# Mutating a nanobody against ribonuclease VapC

The target was ribonuclease VapC from Alphaproteobacteria.

Target sequence: MIVLDTSTLVAVLRDEPEAGRLRAAMNEAPLTMISAVNDFEARLLLRGRFGPGMVTRLDQFLDGLGTLVVPFNRHQGHLALQAFERFGKGQGHPAQLNMADCCAYALARARGLPLLFKGDDFARTDIPAVPY

Starting nanobody, numbered sequentially along the chain: EVQLVESGGGLVQAGGSLRLFCAASGFTVSDYIMAWLRQAPGKRREWVALITTKGVLRYADSVKDRFTISRDNAKNTVSLQMNSLKPEDTAIYFCARVDDGRYDLWGQGTQVTVSS

All structures and outcomes here were computed predictions, not measurements from an assay.

## Trial 1: L to F at position 50, T to I at 52, V to I at 98

As a result of these mutations, predicted affinity rose, and the variant became the incumbent, the design on which further mutations were made. In the binder's CDR2 loop, F50 reached target L31 as well as P30, where leucine had rested, and I52 settled against target G66, which threonine had only grazed. In CDR3, I98 lost valine's contact with target M1.

Elsewhere, binder K54 gained a salt bridge to target D63, while binder R102 came against the similarly charged target R111. Fuller nonpolar contact from CDR2 may have explained the gain, but no mutation was tested alone.

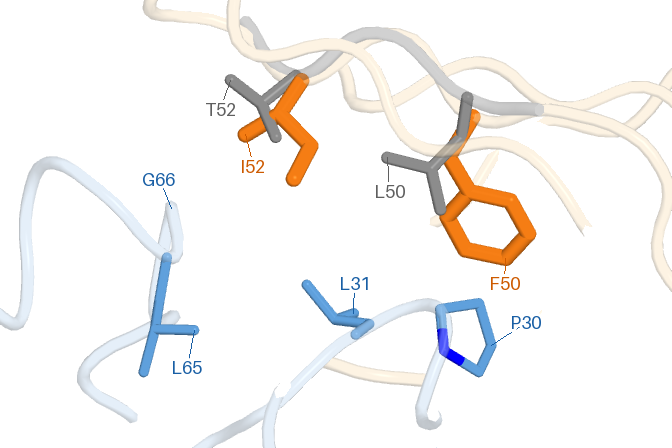
L to F at position 50 and T to I at 52, with old side chains gray, new ones orange, and target P30, L31 and G66 blue. Here and below, any dashes link polar atoms that lie close in one sampled model; the discussion ignores those that don't recur across predictions.

## Trial 2: K to H at position 54, I to M at 98, R to Q at 102

According to the model, these mutations likely diminished binding, and they were dropped. Binder M98 gained contact with target M1 and L31, and Q102 removed a positive charge beside target R111. However, histidine, usually neutral, lost the salt bridge to target D63, and binder D100 lost its own to R111. These losses may have outweighed the added packing.

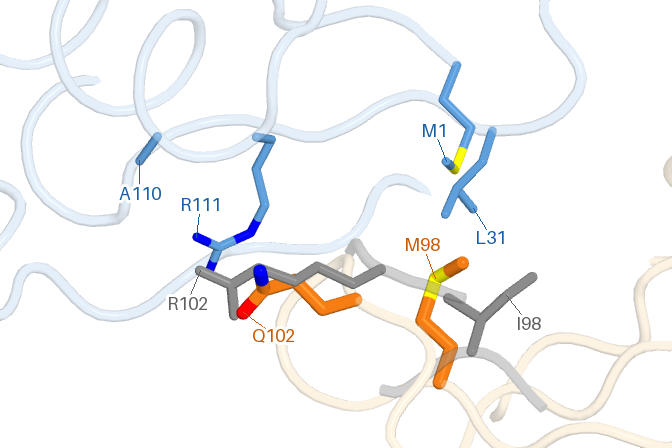
R to Q at position 102 and I to M at 98, with target M1, L31 and R111.

## Trial 3: I to P at position 33, R to K at 58, R to E at 102

This variant was predicted to engage the target about as strongly as the incumbent, which stayed. In CDR1, proline lay against target L68, whereas isoleucine had met L31. Binder E102 removed the like-charge pairing with target R111, but K58 lost arginine's hydrogen bonds to the target backbone at N27 and A29, and binder D100 lost its salt bridge. Gains and losses perhaps cancelled.

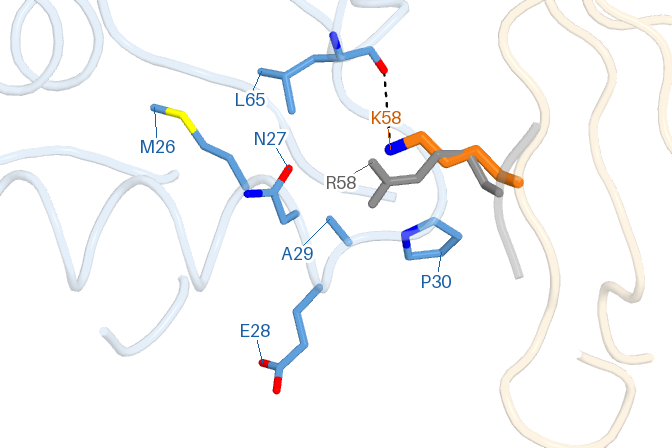
R to K at position 58, with target N27, A29 and P30.

## Trial 4: F to Y at position 50, V to M at 56, R to T at 58, G to R at 101

Affinity was estimated to be far lower than the incumbent's. The variant could not be placed reliably on the target, so only the old contacts offered clues. Binder G101 had lain near target M1, M33, L68 and R111, where arginine would bring bulk and a repelling charge.

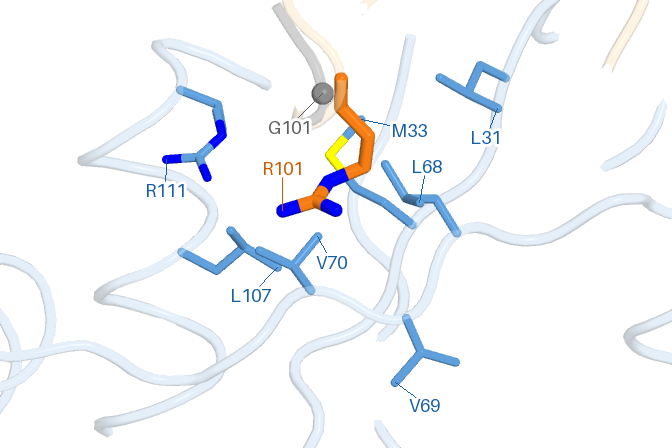
G to R at position 101, overlaid on the incumbent's pose, with target M33, L68 and R111.

## Trial 5: I to V at position 33, F to Y at 50, G to W at 101

The predicted outcome was a much looser binder than the incumbent, with no dependable binding geometry. Binder I33 and F50 had both touched target L31. Valine shortened one side chain and tyrosine added a hydroxyl to the other, while tryptophan may not have fitted in glycine's space.

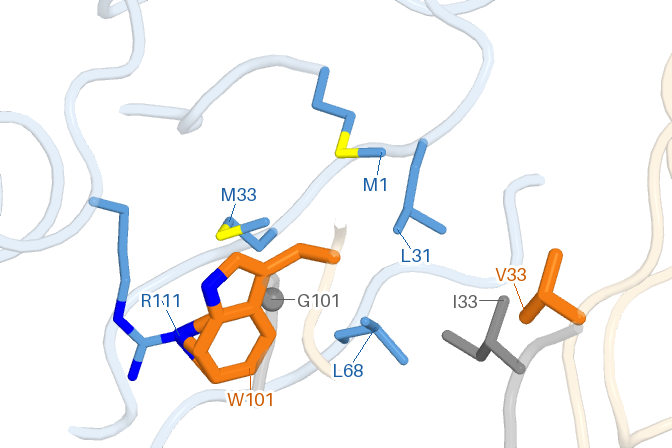
G to W at position 101 and I to V at 33, with target L31, M33 and L68.

## Trial 6: F to V at position 50, I to E at 52, R to Q at 58, R to D at 102

With these mutations, much of the predicted affinity was lost, and the new contacts were uncertain. Valine removed the ring that had covered target P30 and L31, and glutamate put a charge where isoleucine had met target G66. Either could have weakened the nonpolar patch.

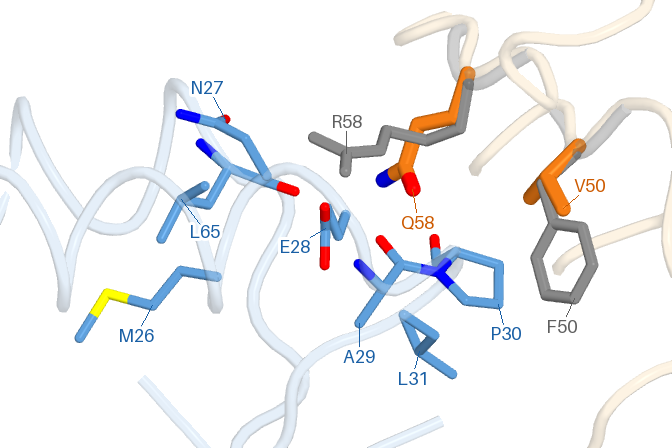
R to Q at position 58 and F to V at 50, overlaid on the incumbent's pose, with target N27, P30 and L31.

## Trial 7: I to W at position 52, V to T at 56, G to D at 101, R to W at 102

The model indicated that these mutations likely weakened binding greatly, and it found no convincing arrangement. Tryptophan may have been too large where binder I52 had approached target G66, and aspartate may have crowded target M33 and L68.

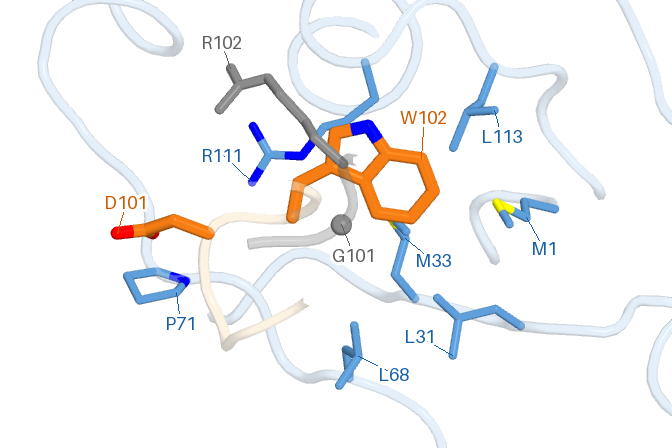
R to W at position 102 and G to D at 101, with target M33, L68 and R111.

## Trial 8: I to T at position 52, V to L at 56, R to T at 58, D to R at 100

The modelled variant engaged the target far less strongly than the incumbent did, and its placement was unreliable. Binder D100 had formed a salt bridge with target R111, so reversing its charge plausibly caused repulsion. Binder T58 was probably too short to keep arginine's hydrogen bonds.

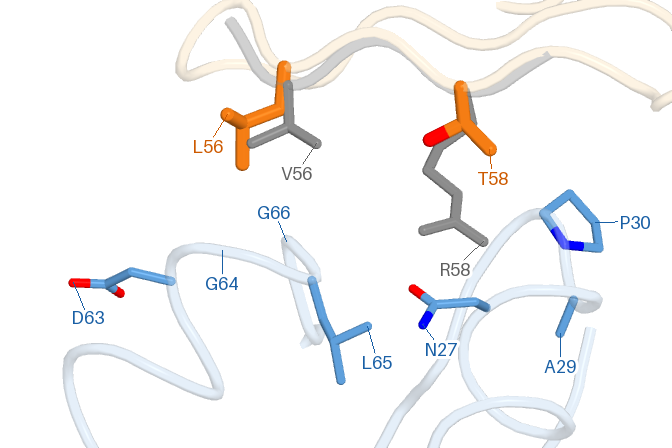
R to T at position 58 and V to L at 56, overlaid on the incumbent's pose, with target N27, A29 and G66.

## Trial 9: I to L at position 52, V to Y at 56, R to D at 58

Estimated affinity fell far below the incumbent's, with no trustworthy complex to inspect. Binder R58 had bonded to the target backbone at N27 and A29. Aspartate, shorter and negatively charged, would be unable to donate hydrogen bonds to backbone carbonyls, which may have contributed.

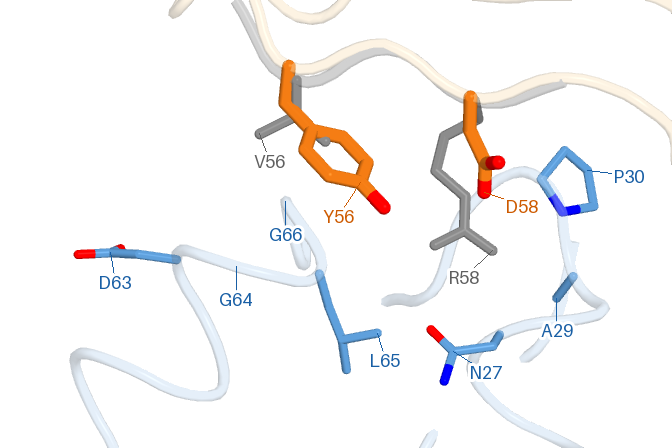
R to D at position 58 and V to Y at 56, overlaid on the incumbent's pose, with target N27, A29 and G66.

## Trial 10: I to P at position 33, R to Q at 102

The prediction was a tighter binder, which became the incumbent. Proline again traded contact with target L31 for L68, and binder I52 now reached L31. Neutral glutamine kept contact with target R111, presumably easing repulsion. Binder D100 lost its salt bridge, which was evidently dispensable here.

Binder R58 now bonded to the backbone of target L65. Trial 3 had differed only in carrying K58 and E102, so one or both had apparently held it back.

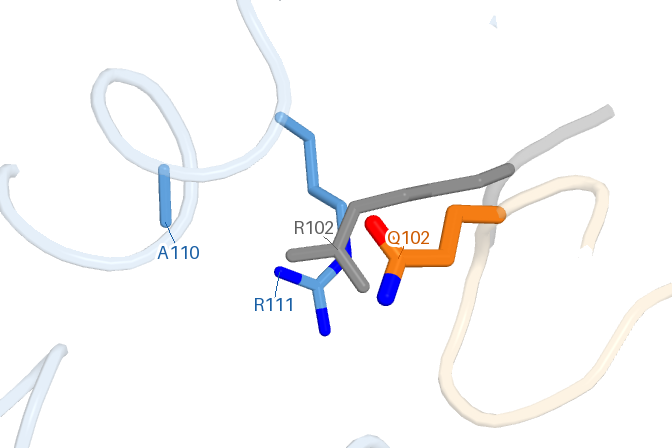
R to Q at position 102, with target A110 and R111.

## Trial 11: D to Y at position 100, G to Y at 101

As a result of this pair, computed affinity dropped sharply, leaving the binding geometry unresolved. Binder D100 had touched target P71 and made a backbone hydrogen bond with R111, while binder G101 had skimmed target M33, L68 and V70. Two aromatic rings may have blocked that close approach.

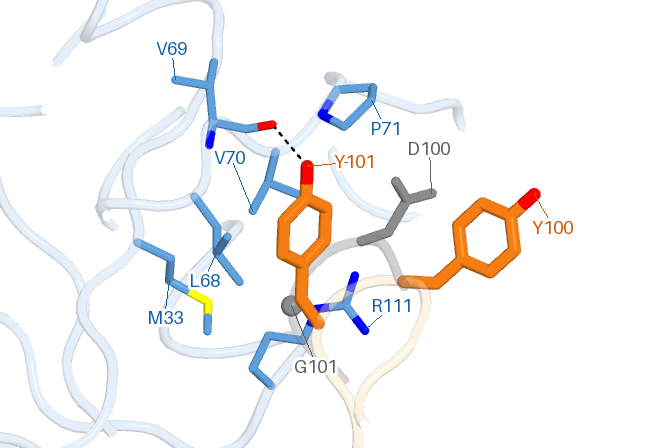
G to Y at position 101 and D to Y at 100, with target V70, P71 and R111.

## Trial 12: F to R at position 50, K to R at 54, I to V at 98, Q to G at 102

By the model's account, these mutations likely diminished binding severely, and no credible complex emerged. Binder R50 put a charge where phenylalanine had met the nonpolar side chains of target M1 and P30, while G102 removed the side chain beside target R111. Both seemed likelier causes than the two conservative mutations.

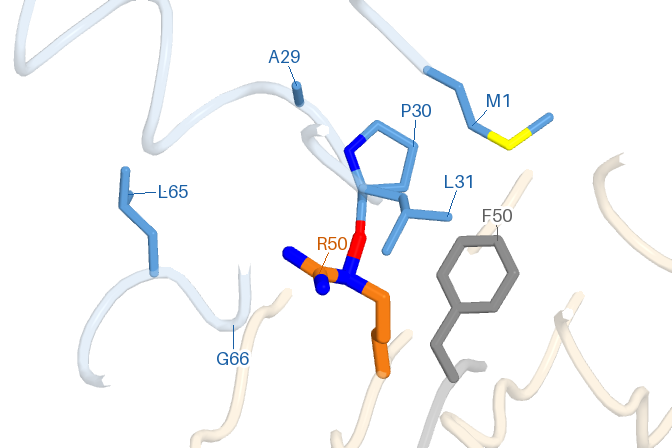
F to R at position 50, with target M1, P30 and L31.

## Trial 13: G to R at position 101, Y to M at 103

This variant was expected to engage the target much more weakly than the incumbent, and its orientation was uncertain. Replacing binder G101 again accompanied a large loss, though removing the Y103 ring that had rested on target M1 could also have mattered.

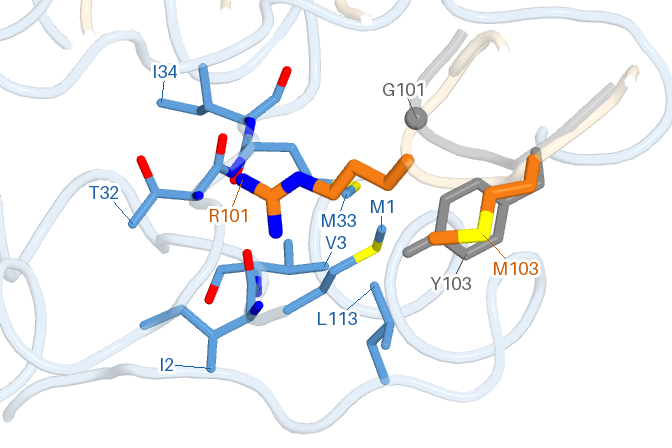
G to R at position 101 and Y to M at 103, overlaid on the incumbent's pose, with target M1 and M33.

## Trial 14: P to L at position 33, D to G at 100, G to T at 101

Affinity was estimated to be much lower than the incumbent's, and no new contacts could be trusted. Even threonine may have been too large beside target M33 and V70, although the binder also gave up the proline that had met target L68.

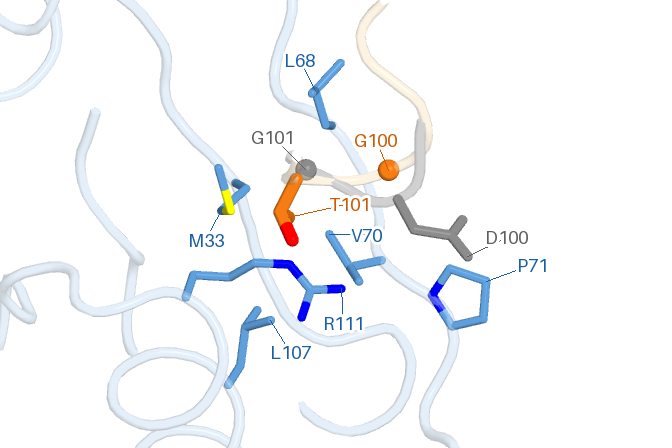
G to T at position 101 and D to G at 100, overlaid on the incumbent's pose, with target M33, V70 and R111.

## Trial 15: F to L at position 50, R to K at 58, D to G at 100, Q to E at 102

The computed outcome was a looser binder, so the incumbent stayed. Binder L50 contacted target L31 instead of M1 and P30, K58 lost the hydrogen bond to target L65, and V56 drew away from target G66. Binder G100 and E102 kept their contacts with target R111, suggesting that the cost arose in CDR2.

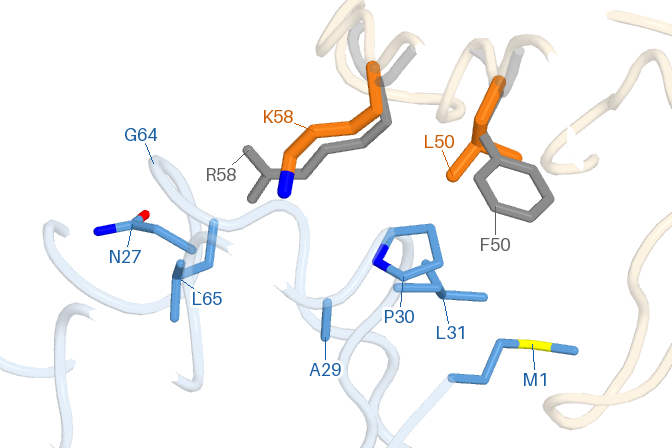
R to K at position 58 and F to L at 50, with target M1, P30 and L65.

## Trial 16: T to S at position 53, G to S at 55, R to K at 58, D to G at 100

With these mutations, predicted affinity increased, and the variant became the incumbent. The contacts did not explain why. CDR2 positions 53 and 55 made no lasting target contact before or after. Binder K58 lost the bond to target L65, K54 lost its salt bridge, and G100 kept the backbone hydrogen bond with target R111 but left P71.

Trial 15 had shared K58 and G100, so the difference lay in adding the serines, keeping F50 and Q102, or some combination.

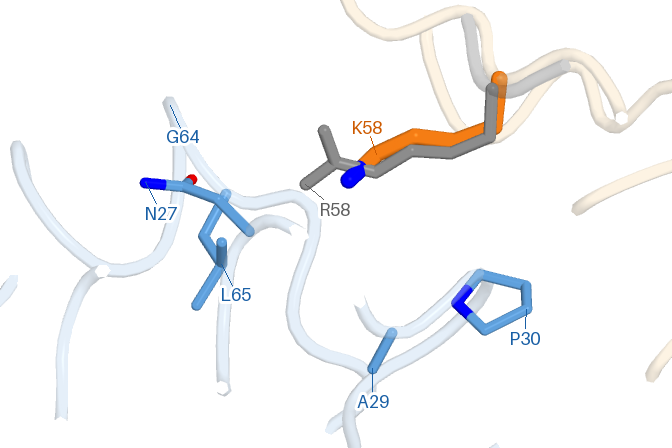
R to K at position 58, with target N27, P30 and L65.

## Trial 17: D to S at position 31, F to L at 50, I to T at 52, Q to E at 102

The model suggested that these mutations greatly reduced binding. Binder position 31, in CDR1, still made no lasting contact, and E102 stayed against target R111. However, binder L50 lost target M1 and only brushed P30, while T52 kept target G66 but lost L31. Thinner nonpolar packing probably outweighed new contacts from binder K54, V56 and K58.

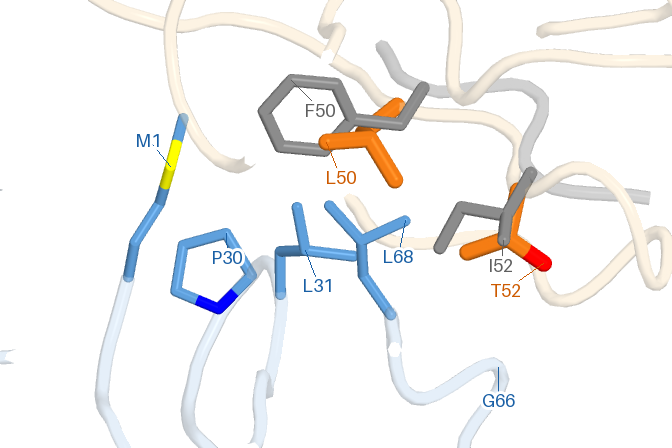
I to T at position 52 and F to L at 50, with target M1, P30, L31 and G66.

## Trial 18: P to Q at position 33, F to I at 50, Q to G at 102, Y to N at 103

This variant was predicted to engage the target far less strongly than the incumbent, and could not be positioned with confidence. It lacked both aromatic rings that had met target M1, along with the side chains against L68 and R111, so several supports may have failed together.

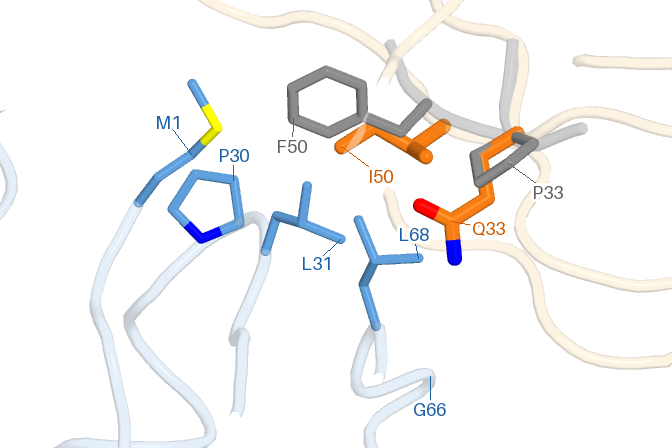
F to I at position 50 and P to Q at 33, with target M1, P30 and L68.

## The final design and what the target favored

The best design came from trial 16 and carried the mutations of trials 1, 10 and 16. It was predicted to bind far better than the starting nanobody, with moderate confidence in the modelled interface.

Final sequence: EVQLVESGGGLVQAGGSLRLFCAASGFTVSDYPMAWLRQAPGKRREWVAFIISKSVLKYADSVKDRFTISRDNAKNTVSLQMNSLKPEDTAIYFCARIDGGQYDLWGQGTQVTVSS

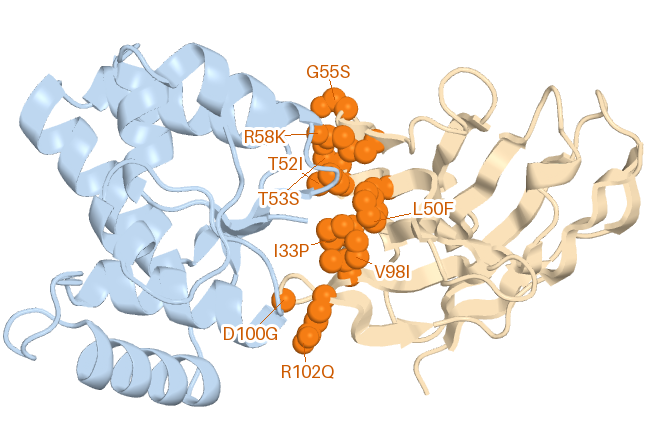
The final complex, with the target pale blue, the binder pale orange, and side chains that differ from the start as orange spheres.

The predictions favored a largely nonpolar binder surface: aromatic F50 and Y103 against target M1, F50 and framework W47 against target P30, aliphatic I52 and V56 over target G66, with I52 also reaching L31, and compact P33 against target L68. Beside target R111, they favored a backbone hydrogen bond from position 100, glycine at 101 and neutral glutamine at 102. Position 58 accepted long, positive arginine or lysine, and the final interface needed no salt bridge.

The predictions disfavored replacing binder F50, I52 or G101, placing a short or acidic residue at 58, and bringing positive charge near target R111. Because mutations always came in groups, each of these preferences remained an inference.